# Fitting a nanobody to a putative amidophosphoribosyltransferase

How can a binder grip a surface where flexible charged side chains surround small hydrophobic groups and exposed backbone? This site on a putative amidophosphoribosyltransferase from Endozoicomonas poses that problem: covering nonpolar atoms is favorable, but polar groups that lose their water need new partners.

Target sequence: MTASLAEVLRQHYHQEIWPEAIIPVPLHRKRLQQRGYNQALLLAKALNRQLKDKKMVLDKKMVKRIRATEAQQQLKASERLKNIRGAFVCRETGYRHVAIVDDVVTTGETVSELSRVLKKQGVKTIDVWCLVRTPAI

Starting nanobody (VHH) sequence: EVQLVESGGGLVQAGGSLRLSCAASGSSTSSGVRRWYRQAPGKQRELVASITSSGSADYVDSVKGRFTISRDNAENTLYLQMNSLKPEDTAVYYCWDFDYDDDDEPYWGQGTQVTVSS

Modelled complex:
């Protein structure tokens, strides 16, 4: 499945400028401890291997997902999607063009909030790469 | 350890202004984002404004054009200039800091009360 996405991306970026960095959508630390893996990071690693000739940086540490308030710490996962504002913190970056990677995108609220945070750090162009885009229920 | 102390709250009539300050200690360099949150009676704490280390600011819609977040990195101080205050701005205002290279938990001040009378 990732090989098919890499081929689609090569067609999409034919004669276009590729991103400087690949940013997997982060999980909160406690969620990562429970699950043991981040599917977005696994996808980003596979794409970076298949697209290594493009010399993009896989930057898994530039962005963290946090629970910024005590109320957010008490929410269920579905409720956190409705309260996504402030869920991300980002390091200063020199990147101007990045790709956000997520395995499944539904309403796009997570990607939109991450994009807003990245733009405030100086990123000008943000692409979204995903395996599956499903309608919100 | 980071300790945050807010000041500048008080009672003000609608249409008035206040300037909040937040002094930070225990952090010699500010490499991350700083924020103001507020909590009105009976409501959840909500984001008001954020500012990056380079000074790029972001605001929630309800305060855009009225509030200005700023920071003085040399003095480790965060500010919130609040103009054209409305009764719905009544809340406890909290300073927020996050050390990107430390734990994943934010630091909070104790809060300063802002009361806007109609």
């Amino acid at each position: 499945m990732t090989a098919s996405l890499a081929e689609v991306l090569r067609q999409h970026y034919h004669q276009e400028i590729w991103p400087e960095a690949i940013i997997p959508v982060p999980l909160h630390r406690k969620r990562l401890q429970q699950r043991g893996y981040n599917q977005a990071l696994l996808l980003a690693k596979a794409l970076n291997r298949q697209l290594k000739d493009k010399k993009m940086v896989l930057d898994k540490k530039m962005v963290k997902r946090i629970r910024a308030t005590e109320a957010q710490q008490q929410l269920k996962a579905s409720e956190r999607l409705k309260n996504i504002r402030g869920a991300f913190v980002c390091r200063e970056t020199g990147y101007r063009h990045v790709a956000i990677v997520d395995d499944v995108v539904t309403t796009g609220e997570t990607v939109s909030e991450l994009s807003r945070v990245l733009k405030k750090q100086g990123v000008k162009t943000i692409d979204v790469w995903c395996l599956v885009r499903t309608p919100a229920i | 350890e980071v300790q945050l102390v807010e000041s500048g709250g008080g009672l003000v009539q609608a249409g008035g202004s206040l300037r909040l300050s937040c002094a930070a200690s225990g952090s010699s360099t500010s490499s991350g984002v700083r924020r103001w949150y507020r909590q009105a009676p009976g409501k959840q704490r909500e984001l008001v404004a954020s500012i990056t280390s380079s000074g790029s600011a972001d605001y929630v819609d309800s305060v855009k054009g009225r509030f200005t977040i700023s920071r003085d990195n040399a003095e480790n101080t965060l500010y919130l200039q609040m103009n054209s205050l409305k009764p719905e701005d009544t809340a406890v205002y909290y300073c927020w800091d996050f050390d990107y290279d430390d734990d994943d938990e934010p630091y909070w001040g104790q809060g300063t009360q802002v009361t806007v009378s109609s």

Residues are numbered sequentially along each chain, not by an antibody scheme. All structures and changes in binding are computed predictions, and none has been checked by measurement. Each trial mutates the baseline, the best nanobody so far, within its binding loops, CDR1, CDR2 and CDR3.

## Trial 1

What follows from changing serine 53 to alanine and tyrosine 100 to phenylalanine? In CDR2, Ser53 hydrogen-bonds to the target's Glu92. In CDR3, Tyr100 hydrogen-bonds to the target backbone at Lys61, Met62 and Val63, and lies against Lys64, Val89, Cys90 and Arg91.

Result: Predicted affinity is higher, and both mutations enter the baseline. Phe100 gives up the hydroxyl's bonds but keeps the packing and its own backbone bond to target Lys64, while Ala53 only grazes Glu92. The ring seems to matter more than its hydroxyl, although neither mutation can be credited alone.

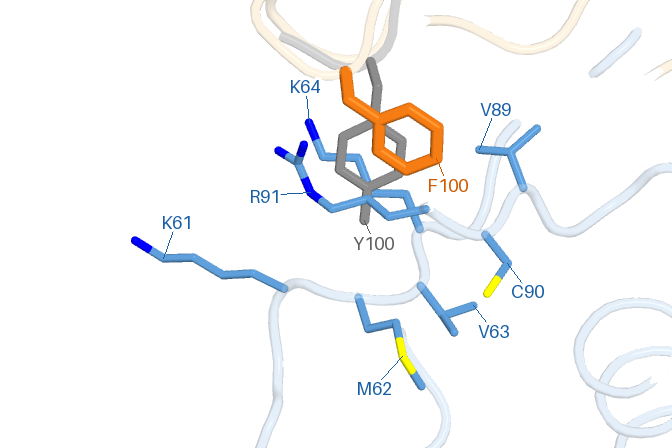
Tyrosine 100 to phenylalanine, with the old side chain gray, the new one orange, and target residues including Lys64, Val89 and Arg91 blue. Only one of the repeated predictions is pictured each time, with dashes for its possible hydrogen bonds; the text goes by what most predictions agree on, which may be fewer bonds.

## Trial 2

Ser31 in CDR1 has no lasting contact with the target. What does changing serine 31 to aspartate do?

Result: Predicted affinity is about the same, so the baseline stands. Asp31 finds no partner either, which probably explains the indifference. Elsewhere, binder Asp104 loses its salt bridge to target Arg29 without evident cost.

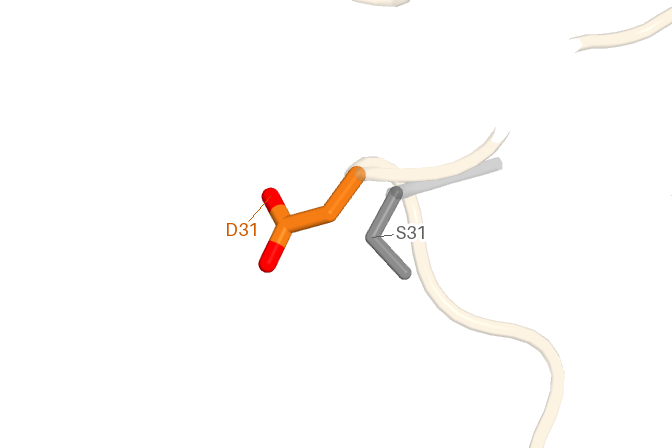
Serine 31 to aspartate, with no target residue near enough to draw.

## Trial 3

In CDR2, Asp58 forms salt bridges with the target's Arg85 and Arg116 and rests against Lys120. In CDR3, Phe98 covers target Lys64, Ile66 and Val89. What happens on changing aspartate 58 to histidine and phenylalanine 98 to leucine?

Result: The pair lowers predicted affinity and is dropped. His58 has no stable partner, and Leu98 no longer reaches Ile66. The nanobody shifts, and its Arg35 lets go of the target backbone. Lost charge, reduced hydrophobic coverage or both could be responsible.

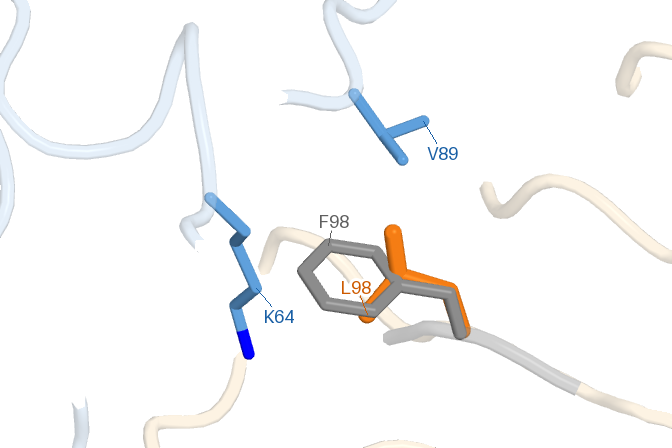
Phenylalanine 98 to leucine beside target Lys64 and Val89, with the old binder overlaid on the new pose.

## Trial 4

What if the only mutation is aspartate 58 to glutamate, lengthening the acid that pairs with the target's Arg85 and Arg116?

Result: Predicted affinity is much lower, and Asp58 stays. Glu58 keeps the contacts with target Arg116 and Lys120 but loses Arg85, as does the backbone of binder Tyr59. The extra methylene probably misplaces the carboxylate. The contacts do not explain why this costs more than the previous pair, which removes the acid entirely.

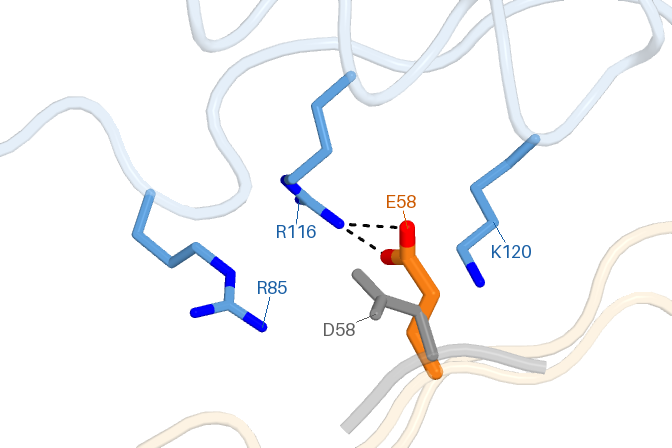
Aspartate 58 to glutamate among target Arg85, Arg116 and Lys120.

## Trial 5

Binder Phe98 touches the target's charged Lys64 as well as Ile66 and Val89. How does changing phenylalanine 98 to aspartate fare?

Result: Predicted affinity falls sharply, and the mutation is discarded. No reliable bound arrangement emerges, so new contacts cannot be assigned. A short acid likely cannot replace a ring over hydrophobic side chains, even with a lysine nearby.

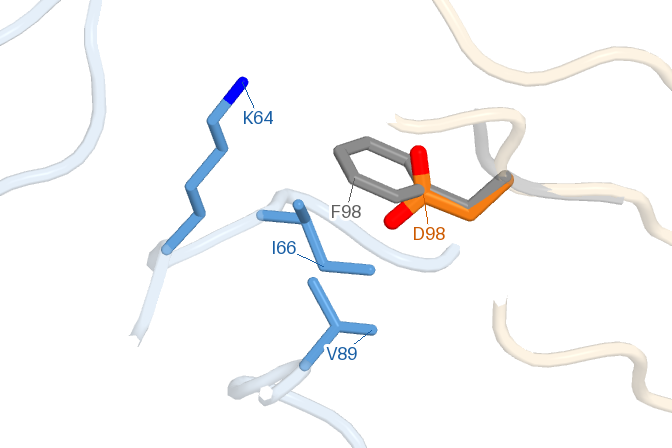
Phenylalanine 98 to aspartate, overlaid on the earlier pose beside target Lys64, Ile66 and Val89.

## Trial 6

The backbone of Tyr59 in CDR2 hydrogen-bonds to target Arg85, and Asp101 in CDR3 forms a salt bridge with target Arg91. What comes of changing tyrosine 59 to lysine and aspartate 101 to threonine?

Result: Predicted affinity is essentially unchanged, and neither mutation is kept. Lys59 preserves the backbone bond, which needs no particular side chain. Thr101 loses the salt bridge, suggesting that it contributes little, unless the mutations offset each other.

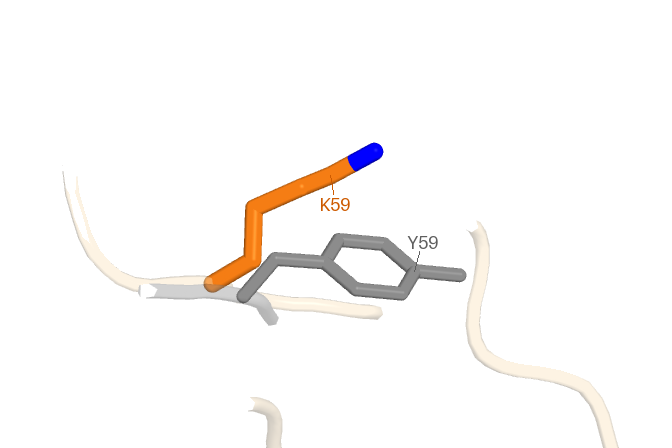
Tyrosine 59 to lysine, with no target residue within drawing distance.

## Trial 7

Arg35 in CDR1 lies against the target's Gly86 and hydrogen-bonds to the backbone of Gly86 and Phe88. What is the effect of changing arginine 35 to asparagine?

Result: The variant has far lower predicted affinity and cannot be placed with confidence, so Arg35 remains. Asparagine can donate hydrogen bonds, but is probably too short to reach the same backbone oxygens.

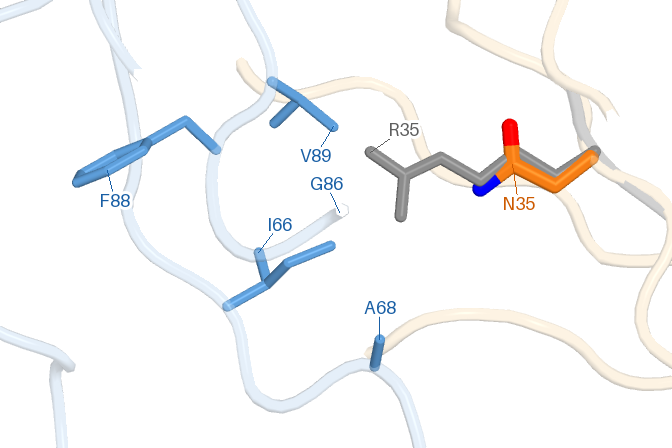
Arginine 35 to asparagine, overlaid on the earlier pose near target Gly86, Phe88 and Val89.

## Trial 8

How do arginine 35 to asparagine and aspartate 58 to glutamate behave together? The original residues hold, respectively, the target backbone at Gly86 and Phe88 and its Arg85 and Arg116 side chains.

Result: Again predicted affinity is much lower, with no dependable model of the complex, and the baseline holds. Each mutation is damaging alone, and nothing suggests that one compensates for the other.

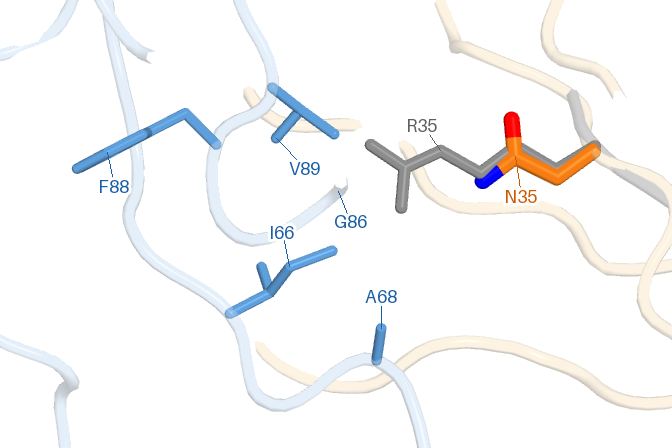
Arginine 35 to asparagine in the double mutant, overlaid on the earlier pose near target Gly86 and Phe88.

## Trial 9

Binder Arg35 bonds to the target backbone at Gly86 and Phe88, and Ser56 in CDR2 does so at Lys120. What follows from changing arginine 35 to serine and serine 56 to glutamine?

Result: Predicted affinity drops steeply, the binding geometry is uncertain, and both mutations are set aside. Serine is even shorter than asparagine, so lost reach at position 35 is a plausible cause, though Gln56 may contribute.

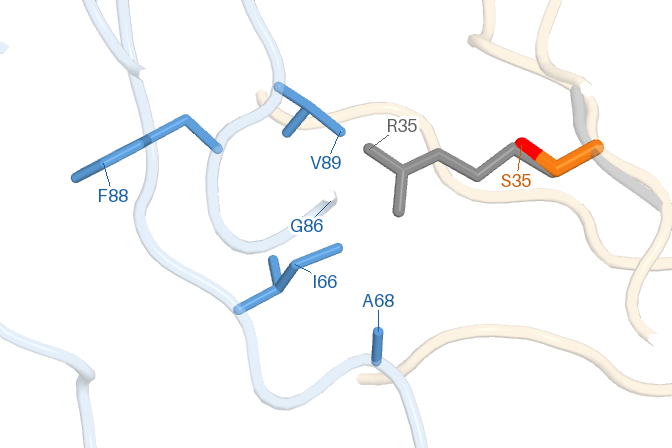
Arginine 35 to serine, overlaid on the earlier pose near target Ile66, Gly86 and Phe88.

## Trial 10

In CDR3, Phe100 sits against target Lys64, Val89, Cys90 and Arg91, while Glu105 pairs with target Arg29. What happens on changing phenylalanine 100 to glycine and glutamate 105 to asparagine?

Result: Much lower predicted affinity rules out the pair, and no trustworthy complex is modelled. Glycine removes the ring and may loosen the loop, while asparagine removes a charge. Their shares of the loss cannot be separated.

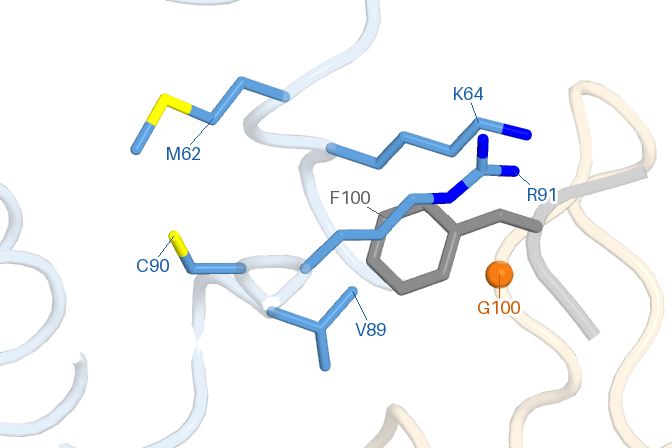
Phenylalanine 100 to glycine beside target Lys64, Val89, Cys90 and Arg91.

## Trial 11

What about changing phenylalanine 98 to isoleucine and aspartate 104 to proline? Phe98 covers the target's Lys64, Ile66 and Val89, and Asp104, also in CDR3, forms salt bridges with target Arg29 and Lys64.

Result: Predicted affinity is far lower, and neither mutation carries forward. Ile98 only brushes the ring's former partners, and Pro104 touches Arg29 without any charge pairing. Binder Tyr37 also leaves target Ala68 and Thr69. Poorer coverage fits the other substitutions at position 98, but proline could also distort the loop.

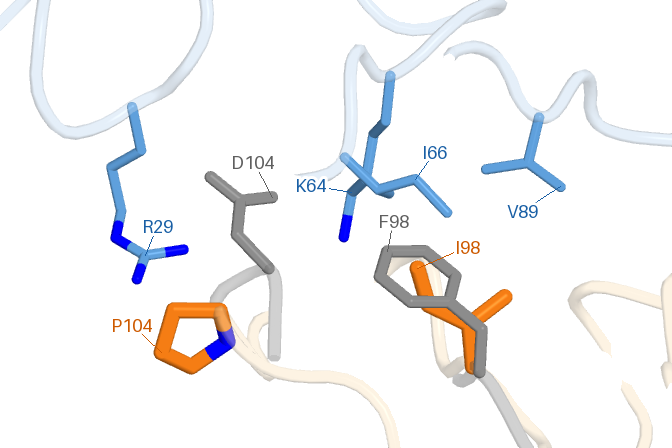
Aspartate 104 to proline and phenylalanine 98 to isoleucine, with target Arg29, Lys64, Ile66 and Val89.

## Trial 12

Binder Ser56 bonds to the backbone of target Lys120, and binder Asp104 pairs with target Arg29 and Lys64. How does the design respond to changing serine 56 to aspartate and aspartate 104 to tyrosine?

Result: Predicted affinity is lower, leaving the baseline as it is. Asp56 gains a salt bridge to Lys120, while Tyr104 lies against Arg29 and Lys64 without balancing their charge. Some nanobody framework contacts also disappear. The new bridge apparently does not repay these losses.

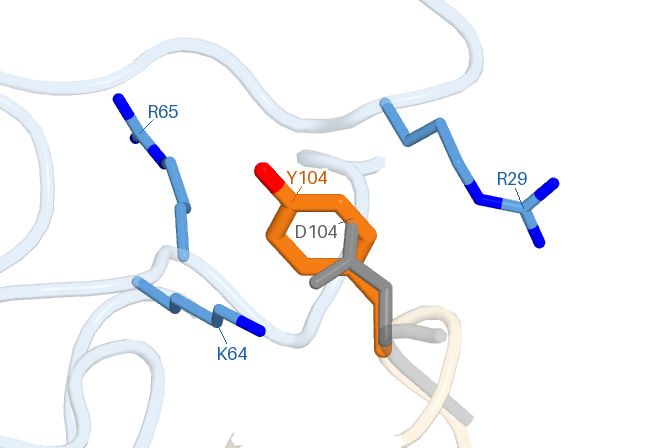
Aspartate 104 to tyrosine near target Arg29, Lys64 and Arg65.

## Trial 13

What comes of changing arginine 35 to tyrosine and threonine 52 to histidine? Arg35 engages the target backbone at Gly86 and Phe88, and Thr52 in CDR2 rests against target Gln121.

Result: The pair gives much lower predicted affinity, has no well-defined placement, and is not retained. A rigid phenol probably cannot reproduce arginine's hydrogen bonds any better than the short replacements do, although His52 may add its own penalty.

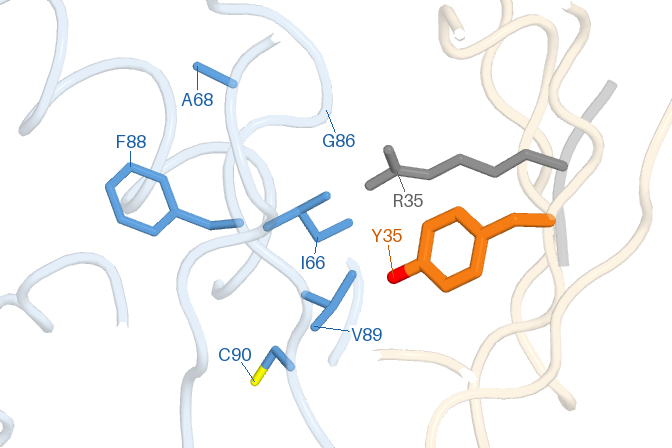
Arginine 35 to tyrosine near target Gly86, Phe88, Val89 and Cys90.

## Trial 14

Binder Asp101 pairs with the target's Arg91. What does changing aspartate 101 to tryptophan do?

Result: Predicted affinity is much lower, the complex is too uncertain to read contacts from, and Asp101 stays. Threonine gives up the same salt bridge in trial 6 with no net cost, so tryptophan's bulk or its effect on loop shape is the likelier cause.

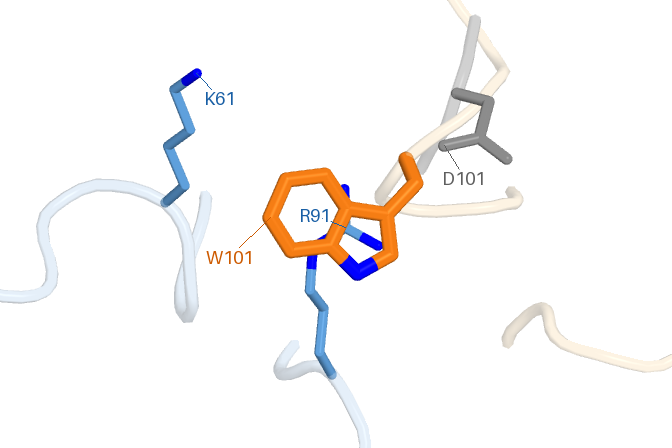
Aspartate 101 to tryptophan, overlaid on the earlier pose near target Lys61 and Arg91.

## Trial 15

The backbone of Ser54 in CDR2 hydrogen-bonds to target Glu92, and Pro106 in CDR3 skims target Arg67. What happens on changing serine 54 to glycine and proline 106 to isoleucine?

Result: Predicted affinity is higher, and both mutations join the baseline. Ile106 settles against target Ala68, whose backbone gains a hydrogen bond from binder Trp96. Gly54 makes only glancing contact with Glu92, binder Ala53 now leans on that residue, and some framework contacts are lost. A closer fit around Ala68 may explain the gain, but glycine's flexibility could also help.

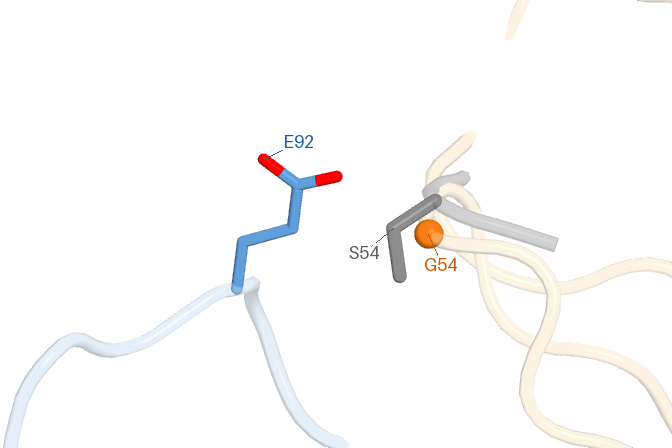
Serine 54 to glycine beside target Glu92.

## Trial 16

Binder Thr52 now rests against the target's Lys120 and Gln121. What is the effect of changing threonine 52 to serine, which removes a methyl group?

Result: This mutation raises predicted affinity and is carried forward. Ser52 trades that packing for a hydrogen bond to target Glu92, which also gains one from the backbone of binder Ala53. Binder Ser56 and Ala57 lose contacts with Lys120, while binder Asp103 gains a backbone bond to target Arg29. The unbranched side chain probably lets CDR2 aim its donors at the carboxylate.

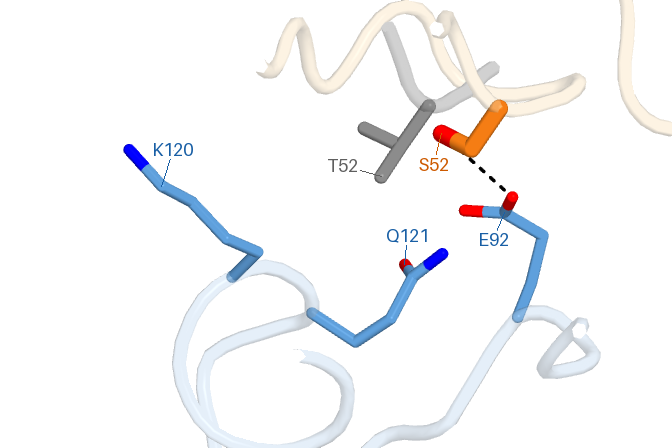
Threonine 52 to serine with target Glu92, Lys120 and Gln121.

## Trial 17

Val33 in CDR1 sits against the target's Val89. How does changing valine 33 to methionine fare?

Result: Predicted affinity is lower, so Val33 remains. Met33 touches the same residue, and the contacts offer no explanation. A longer, more flexible side chain may cost more to hold still.

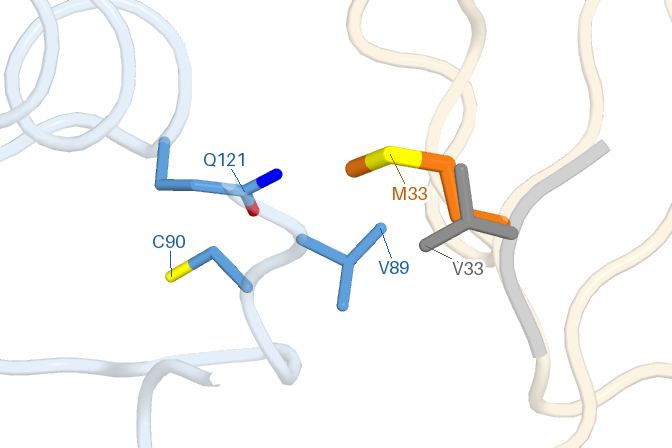
Valine 33 to methionine near target Val89, Cys90 and Gln121.

## What this target wants from a binder

The best design comes from trial 16. It combines threonine 52 to serine, serine 53 to alanine, serine 54 to glycine, tyrosine 100 to phenylalanine and proline 106 to isoleucine. Its predicted affinity is much higher than the starting nanobody's, and its interface is modelled with moderate confidence.

Final sequence: EVQLVESGGGLVQAGGSLRLSCAASGSSTSSGVRRWYRQAPGKQRELVASISAGGSADYVDSVKGRFTISRDNAENTLYLQMNSLKPEDTAVYYCWDFDFDDDDEIYWGQGTQVTVSS

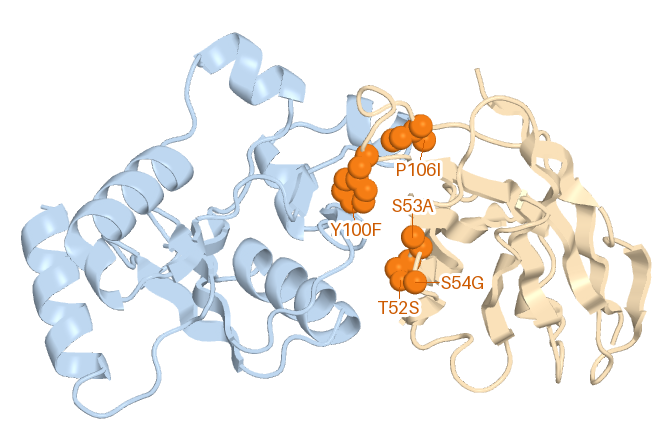
The final complex, with the target pale blue, the binder pale orange, and side chains that differ from the start as orange spheres.

The predictions favor aromatic rings at binder positions 98 and 100, together covering the target's Ile66, Val89 and neighboring residues, with a compact valine at 33. They also favor polar groups of the proper reach: arginine at 35 for the target backbone at Gly86 and Phe88, and aspartate at 58 for target Arg85 and Arg116.

Around target Glu92, the favored binder residues are small: serine at 52, followed by alanine and glycine, whose backbones both bond to it in the final model. Binder Trp96 and Ile106 meet target Ala68, while binder Asp103 and Asp104 pair with target Arg29 and Lys64. Support for the choices at 53, 54, 100, 104 and 106 comes only from paired mutations, and positions 96 and 103 are untested.

The predictions argue against replacing the binder's Arg35, lengthening Asp58 or Val33, putting a smaller or charged side chain at 98, or placing tryptophan at 101. Matching charge alone appears insufficient here, because side-chain length and shape decide whether a group reaches its partner.